A binder to this Cro/CI family transcriptional regulator faces a chemically mixed site, where nonpolar helical side chains lie beside acidic and basic residues. Covering the former is generally favourable, but burying the latter costs them their water, a loss that well-placed polar partners must repay. The binder here is an antibody Fv.

Target sequence: MEELRIYLNALSLEQQHIFAKACGTSLGYLRKAISKDQKLGAELCVCIELISDKAISRKHLRPYDWKNIWLELMPD

Starting design: VH: QITLKESGPTLVKPTQTLTLTCTFSGFSLATSFASESWIRQPPGKALEWLASIEFLDIKYYNPSLKSRLTVTKDTSKNQVVLTMTNMDPVDTATYYCARSLFRVFHYWGQGTLVTVSS VL: DIQMTQSPSSLSTSVGDRVTITCRASQDITNDLAWYQQKPGKAPKLLIYDASRLQSGVASRFSGSGSGTDFTFTISSLQPEDVATYFCQQDLKPPLTFGQGTKLEIK

Predicted complex (target, then binder):
């Protein structure tokens, strides 16, 4: 979540809204989730990684259980 | 079908500024979430990433070359432009544009050889 | 910066042989590694991403494994069309960096 906060804070307010809309959510939801250190849904984590071009990884957003969600990303 | 085409001069003199254009077909830069990148390869040597421009126009530059590089995106022309100042013979390379998802380069242009000599 | 070191720098082997190329990262990159094939006069082609995931349309004789700092690329049975240079690339963070390449030839 720290990575998401830093990424958003580097954007203009207009870009922050565009980012949230492209991810299929709102800036308000993202800010609330950051503030409460909320676990984001798996689909949203993938979208954030895509739209940020991996500046924010789904592994960073879900550090404790990403291996259980995205089995295809596990080392063999 | 997605295609990328590099265009620009093939011969540049030392100290001159190189401008290369990448033209994209088969998708629109205005609606694409992927990143567009420039990568070069000196003859017989490793690939070197130069610059990327992402969906929100955030730009990343190779720190060793950052002062010499500018990347811009023109969505109305479906083009990405690289400018590299103060060219030197060591900058002789094939220059590629590439389209990346998750920082992995899925699509490459054919490349253009740029020779820097007196 | 994350340096990528490949071994061997060149390799000559026979059709049907198993080929192994290694790539070492100067720091832990988890599984953020891709492998590319580059034929003479051509742009690179993506073969493998996330260290072990085969790109769509790539032959099943190609495979990758590893995590952390040590990665392996394998061709299970070398074919004549596999003569190329192979590169690893870390995709963890900028600057994005490539291995120096391994030139594969047929005896």

All structures and outcomes are computed rather than measured, with each mutation's effect inferred from a prediction of the interface. Residues are numbered sequentially along each chain, not by an antibody convention. Each design is made from the current lead, initially the starting design, and compared with it.

## Design 1: CDR-H3 and CDR-L1

Heavy-chain Arg103→Asn is combined with light-chain Thr30→Tyr and Asn31→Phe. Arg103 hydrogen-bonds to the backbone of target Asp53 and rests against Lys54. Both light-chain residues hydrogen-bond to target Lys59, and Asn31 also to the target's Leu73 backbone. Predicted affinity following these mutations turns out lower, and the lead stands. No reliable pose emerges, so lost hydrogen bonds are only a possible cause.

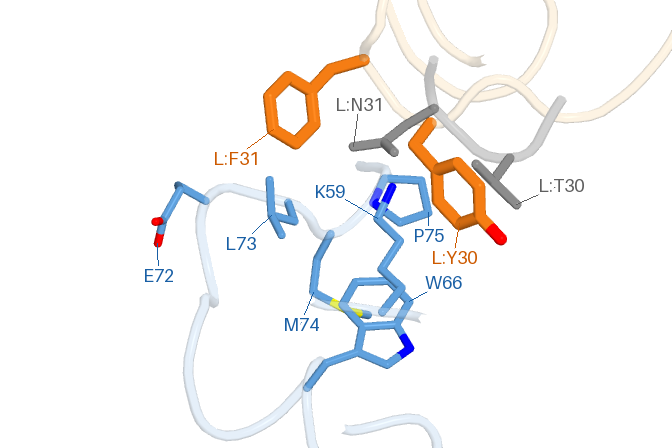
Light-chain Asn31→Phe and Thr30→Tyr near target Lys59 and Leu73, with old side chains gray, new ones orange and target residues blue. Here and below, any dashes link polar atoms that lie close in one sampled model; the text goes by what most predictions agree on, which may be fewer bonds.

## Design 2: CDR-H2 and CDR-H3

Heavy-chain Glu54→Asp shortens a hydrogen-bonding partner of target Tyr7, while heavy-chain Phe102→Gly removes a ring lying against target Glu49 and Leu50. If both were made, binding would probably be compromised, so neither is kept. The complex cannot be modelled with confidence, and either loss of reach could be responsible.

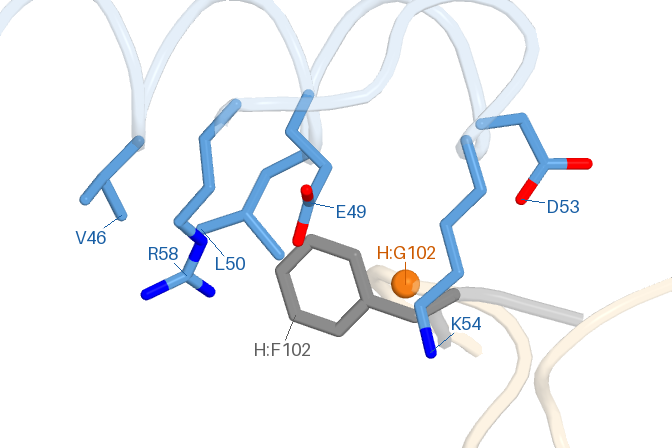
Heavy-chain Phe102→Gly beside target Glu49 and Leu50.

## Design 3: heavy-chain 55 and 103

The heavy-chain mutations are Phe55→Leu, at a contact with target Ile18, and Arg103→Tyr, at contacts with target Asp53 and Lys54. Carrying both, the binder is predicted to fall far short of the current lead. Its placement is uncertain. Arg103 is also replaced in design 1, which hints at a role for it, although neither design isolates it.

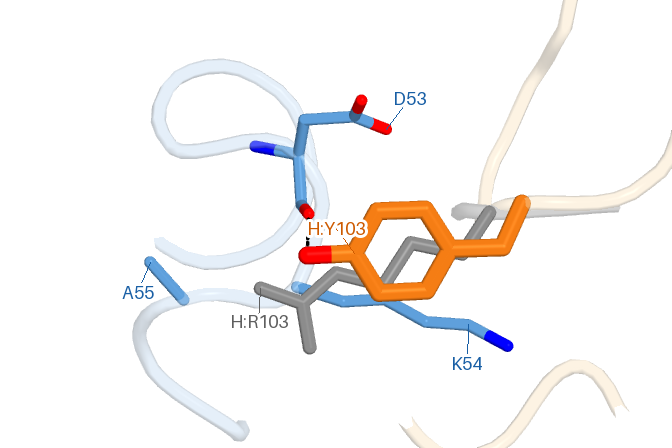
Heavy-chain Arg103→Tyr beside target Asp53, Lys54 and Ala55.

## Design 4: an amide at light-chain 91

Light-chain Asp91→Asn neutralises a CDR-L3 residue that holds target Lys54 through a salt bridge and a backbone hydrogen bond. The binder with this mutation roughly matches the current lead in predicted binding and is not adopted. The hydrogen bond survives, while the salt bridge disappears, as do light-chain contacts with target Leu73 and Pro75. This charge appears dispensable, perhaps because light-chain Asp32 also pairs with the same lysine.

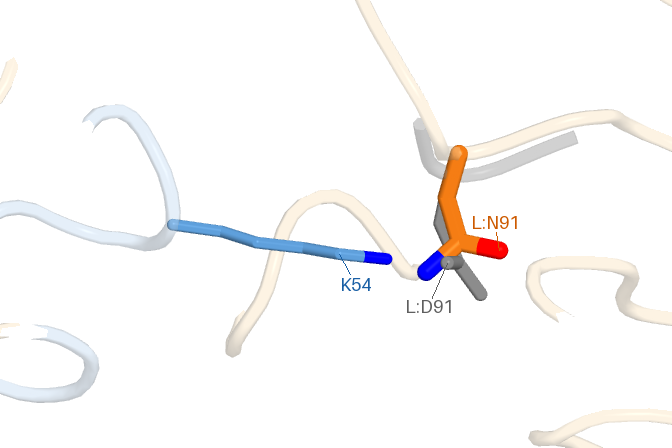
Light-chain Asp91→Asn beside target Lys54.

## Design 5: heavy-chain 34 and 56

Heavy-chain Ala34→Gly alters a residue with no steady target contact. Heavy-chain Leu56→Phe enlarges one that touches target Ile18 and Phe19 and makes a backbone hydrogen bond to Gln15. With this pair, predicted binding gets better, and the design becomes the lead.

Phe56 keeps those contacts and also packs against target Leu11, Gln15 and Ile51. Gly34 only grazes target Asp53, which gains a hydrogen bond from the backbone of heavy-chain Ser35 and loses one from heavy-chain Arg103. Fuller coverage of the nonpolar patch is a plausible cause, though the glycine may contribute.

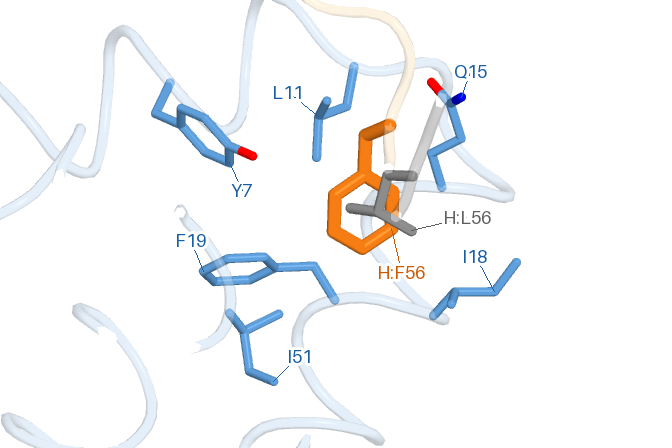
Heavy-chain Leu56→Phe among target Leu11, Gln15, Ile18, Phe19 and Ile51.

## Design 6: CDR-L1 and CDR-L3

The light chain receives Asn31→Gln, Asp32→Tyr and Asp91→Trp. Asn31 hydrogen-bonds to target Lys59, Asp32 forms salt bridges with target Lys54 and Lys59, and Asp91 pairs with Lys54. Assuming the binder acquires all three, the complex is expected to be far less stable, and they are discarded. No dependable structure results, but replacing both carboxylates with bulky rings probably leaves the lysines poorly compensated.

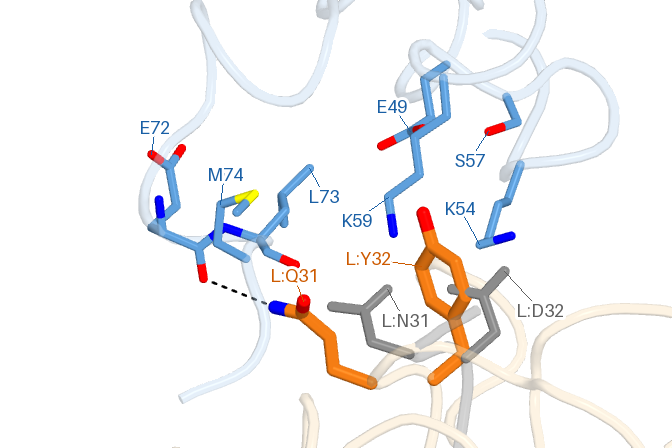
Light-chain Asp32→Tyr and Asn31→Gln near target Lys54 and Lys59.

## Design 7: heavy-chain 58 and light-chain 92

Heavy-chain Ile58→Leu reshapes a contact with target Ala10 and Leu11, and light-chain Leu92→Asp replaces a residue that just brushes target Lys54. Predicted affinity turns out essentially unchanged, so the lead is retained. Leu58 additionally reaches target Tyr7, and Asp92 forms a salt bridge with target Lys59, which loses its hydrogen bond to light-chain Asn31. The lysine may simply be exchanging partners.

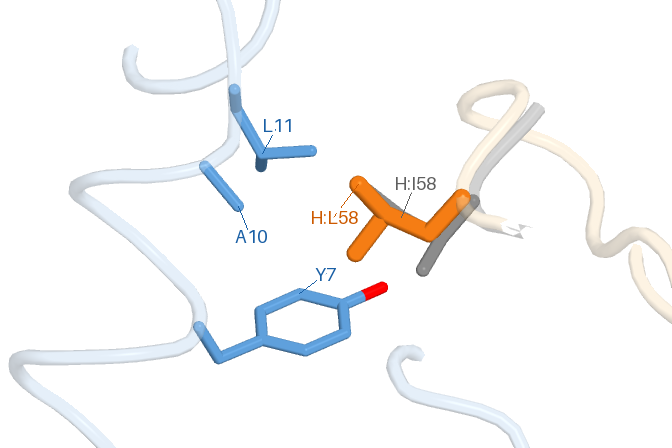
Heavy-chain Ile58→Leu beside target Tyr7, Ala10 and Leu11.

## Design 8: heavy-chain 100

Heavy-chain Ser100→Gly removes a CDR-H3 side chain at a marginal contact with target Asp53. If this mutation were made, binding would be expected to improve, and it is carried forward. Gly100 still hardly meets Asp53, but heavy-chain Leu101 now settles against target Leu50, while heavy-chain Ser35 loses its backbone hydrogen bond to Asp53. The benefit seems indirect, as glycine permits backbone conformations that may seat the loop better.

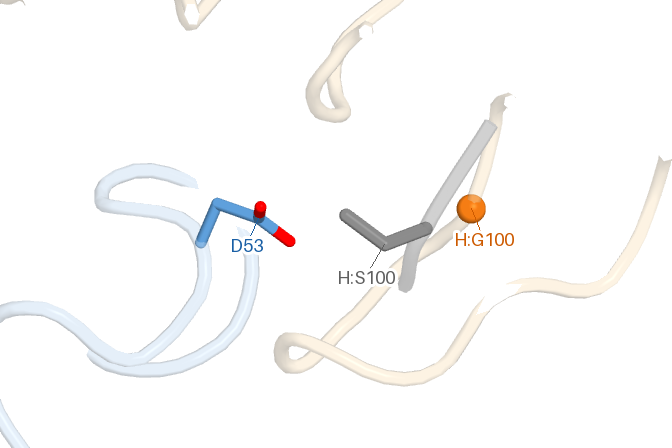
Heavy-chain Ser100→Gly near target Asp53.

## Design 9: light-chain 32

Light-chain Asp32→Asn removes the charge that bridges target Lys54 and Lys59. The binder carrying it is predicted to underperform the current lead by a wide margin, and it takes no well-defined pose. Since asparagine nearly preserves the shape, the charge is probably what matters, in contrast to light-chain position 91.

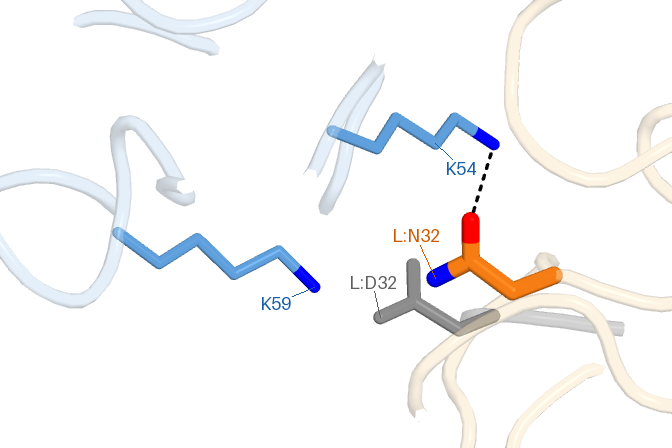
Light-chain Asp32→Asn beside target Lys54 and Lys59.

## Design 10: heavy-chain 56 and 60

Heavy-chain Phe56→Ser removes the ring from the patch around target Ile18 and Phe19, and heavy-chain Tyr60→Trp enlarges a residue that skims target Tyr7 and Ala55. When it comes to this pair, modelled binding gets much worse, and the lead is unchanged. The new contacts cannot be assigned. Lost nonpolar burial is a likely cause, though tryptophan could also crowd the interface.

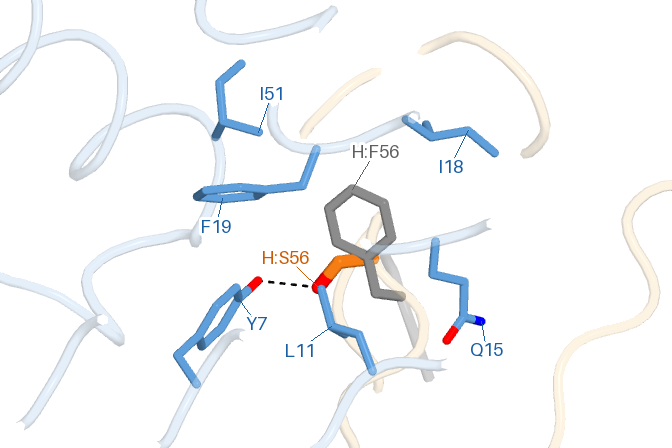
Heavy-chain Phe56→Ser among target Leu11, Ile18, Phe19 and Ile51.

## Design 11: heavy-chain 60 and light-chain 91

Heavy-chain Tyr60→Ile alters the same glancing contact, while light-chain Asp91→Phe replaces a partner of target Lys54. Assuming both are introduced, the predicted complex is far less stable, and neither is retained. No trustworthy pose is available. Because asparagine is tolerated at position 91, any harm there probably reflects bulk or hydrophobicity more than lost charge, but the share due to position 60 is unknown.

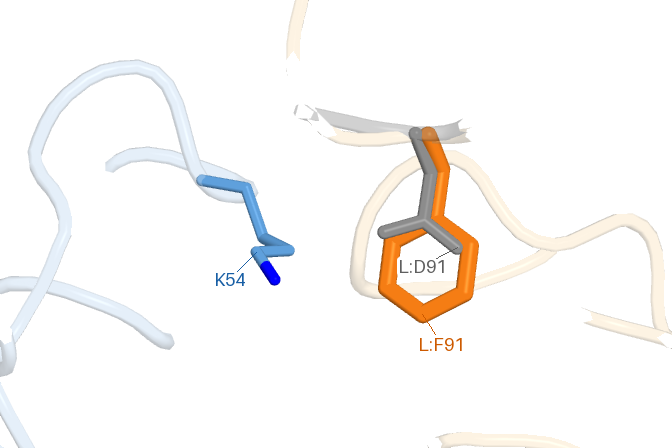
Light-chain Asp91→Phe beside target Lys54.

## Design 12: heavy-chain 56

Heavy-chain Phe56→Asp replaces the ring contacting target Leu11, Gln15, Ile18, Phe19 and Ile51. Computed affinity turns out far lower, so phenylalanine stays. Although the geometry is unresolved, this single mutation isolates the position: a short, charged side chain presumably covers little of the patch and is costly to desolvate there.

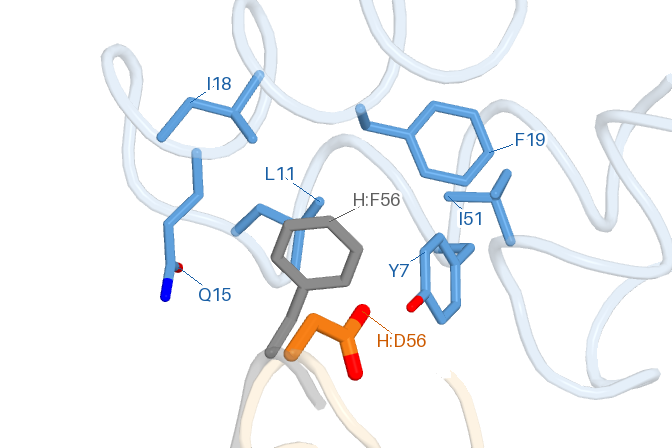
Heavy-chain Phe56→Asp, laid onto the earlier design's pose, among target Leu11, Ile18, Phe19 and Ile51.

## Design 13: glutamate at light-chain 91

Light-chain Asp91→Glu lengthens the acid paired with target Lys54 by one methylene group. Were it made, binding would be expected to suffer, so aspartate is kept. Both the salt bridge and the backbone hydrogen bond persist. Heavy-chain Phe102 gains a backbone hydrogen bond to the lysine, while heavy-chain Leu101 leaves target Leu50. The local contacts do not explain the decline, though the extra length may disturb CDR-H3.

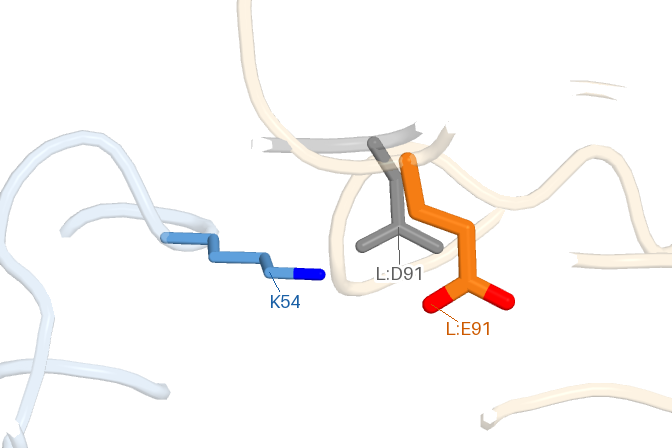
Light-chain Asp91→Glu beside target Lys54.

## Design 14: heavy-chain 58, 101 and 102

The heavy chain receives Ile58→Leu, Leu101→Thr and Phe102→Lys. Ile58 touches target Ala10 and Leu11, Leu101 touches target Leu50, and Phe102 lies against target Glu49, Leu50 and Lys54, with a backbone hydrogen bond to Asp53. The binder with these mutations is predicted to outbind the current lead and replaces it.

Leu58 adds target Tyr7, and Thr101 maintains its predecessor's contact. Lys102 preserves the phenylalanine's contacts and adds a salt bridge to target Glu49, despite the nearby like charge of target Arg58. Lysine plausibly suits this spot because its methylene groups pack while its amine pairs, but the three contributions are not separated.

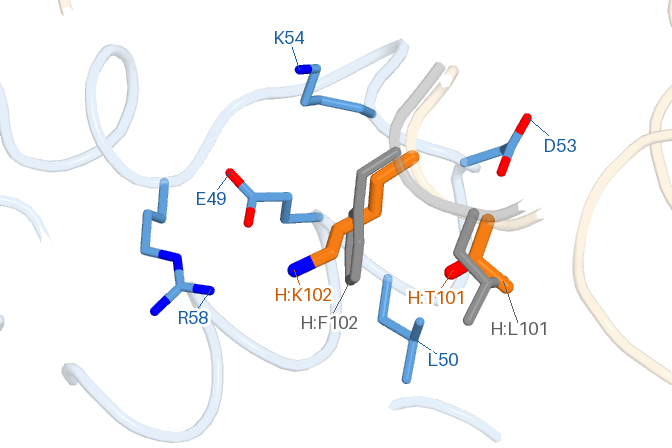
Heavy-chain Phe102→Lys and Leu101→Thr near target Glu49, Leu50 and Arg58.

## Design 15: CDR-H2 and CDR-L1

Heavy-chain Phe56→Val and Leu58→Tyr alter residues covering the target surface from Tyr7 to Phe19, and light-chain Asn31→Met replaces a hydrogen-bonding partner of target Lys59. With this combination, predicted binding gets much worse, and the lead stands.

The binder shifts on the target. Val56 touches target Tyr7, Leu11 and Phe19 but loses Gln15, Ile18 and Ile51. Tyr58 keeps the leucine's partners, Met31 finds no steady one, and heavy-chain Lys102 loses its salt bridge. Valine may be too short to fill the patch, although any of the three could drive the shift.

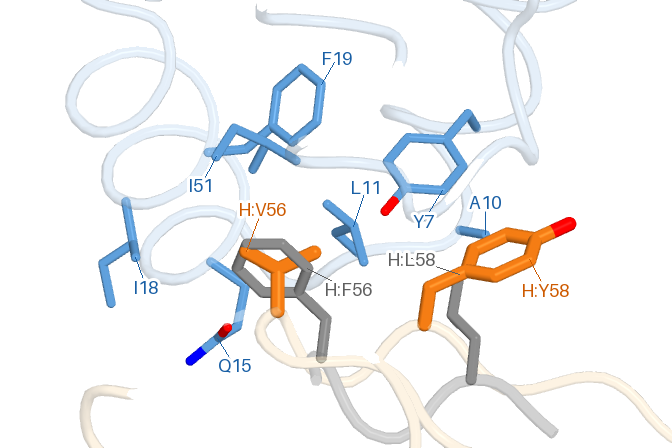
Heavy-chain Phe56→Val and Leu58→Tyr near target Tyr7, Leu11, Ile18 and Phe19.

## Design 16: heavy-chain 102

Heavy-chain Lys102→Ile replaces the residue that pairs with target Glu49 and lies along Leu50 and Lys54. Assuming the binder acquires it, the complex is predicted to be far less stable, so lysine remains. No credible pose is obtained. Lost charge may be only part of the reason, since earlier leads carry uncharged phenylalanine here. The shorter, β-branched isoleucine may also fit the loop poorly.

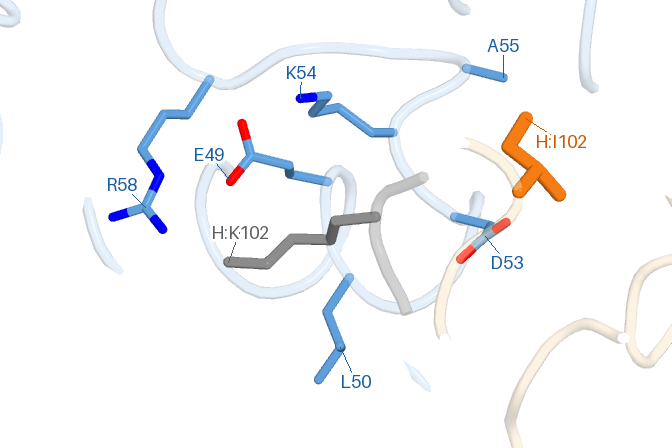
Heavy-chain Lys102→Ile, laid onto the earlier design's pose, near target Glu49, Leu50 and Lys54.

## Design 17: light-chain 31 and 91

Light-chain Asn31→Trp and Asp91→Gln replace partners of target Lys59 and Lys54, respectively. Predicted affinity turns out lower, and neither is adopted. Trp31 trades the hydrogen bond for packing against target Trp66 and Leu73, while Gln91 keeps only the backbone hydrogen bond. Heavy-chain Thr101 loses target Leu50, and heavy-chain Lys102 loses target Glu49. As with glutamate, a longer residue at position 91 may unsettle CDR-H3, though the tryptophan could be responsible.

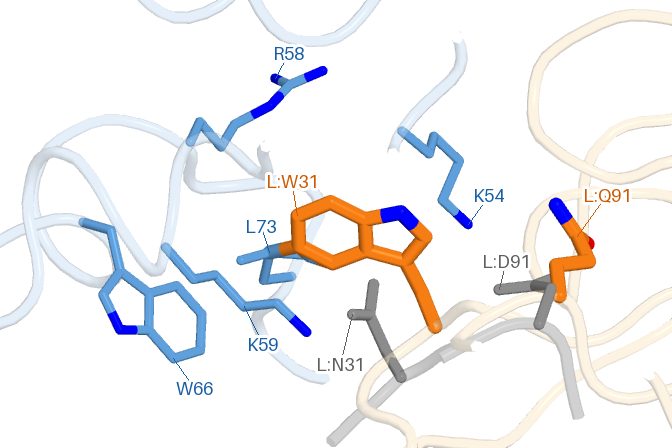
Light-chain Asn31→Trp and Asp91→Gln near target Lys54, Lys59, Trp66 and Leu73.

## What the target asks of a binder

The best design overall is design 14, predicted to bind far better than the start. It carries heavy-chain Ala34→Gly, Leu56→Phe, Ile58→Leu, Ser100→Gly, Leu101→Thr and Phe102→Lys, with the light chain unchanged.

Final sequence: VH: QITLKESGPTLVKPTQTLTLTCTFSGFSLATSFGSESWIRQPPGKALEWLASIEFFDLKYYNPSLKSRLTVTKDTSKNQVVLTMTNMDPVDTATYYCARGTKRVFHYWGQGTLVTVSS VL: DIQMTQSPSSLSTSVGDRVTITCRASQDITNDLAWYQQKPGKAPKLLIYDASRLQSGVASRFSGSGSGTDFTFTISSLQPEDVATYFCQQDLKPPLTFGQGTKLEIK

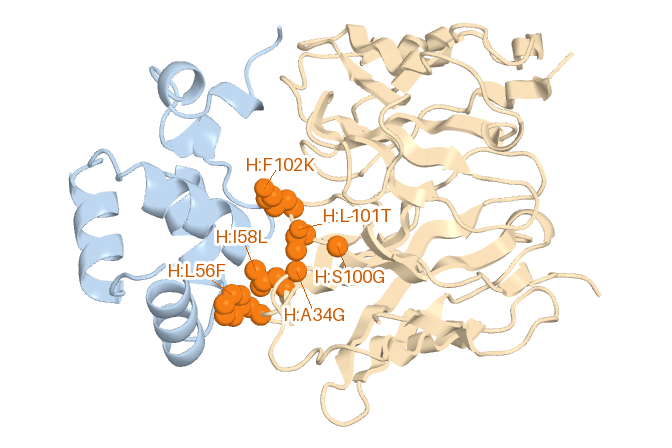
The whole final complex, with the target pale blue, the binder pale orange and side chains that differ from the start as orange spheres.

In the heavy chain, the predictions favour a large nonpolar residue at position 56, with phenylalanine spanning target Leu11, Ile18, Phe19 and Ile51, and leucine or isoleucine nearby at 58. They favour glycine at 100 and a long side chain at 102, where lysine can both pack and pair with target Glu49. Keeping heavy-chain Arg103 has more tentative support.

In the light chain, they favour a carboxylate at position 32 to bridge target Lys54 and Lys59, and a short polar residue, aspartate or asparagine, at 91. They argue against neutralising light-chain Asp32 and against placing aspartate at heavy-chain 56 or isoleucine at heavy-chain 102. Small residues at heavy-chain 56 and longer or aromatic ones at light-chain 91 also appear best avoided, although most of that evidence comes from combined mutations.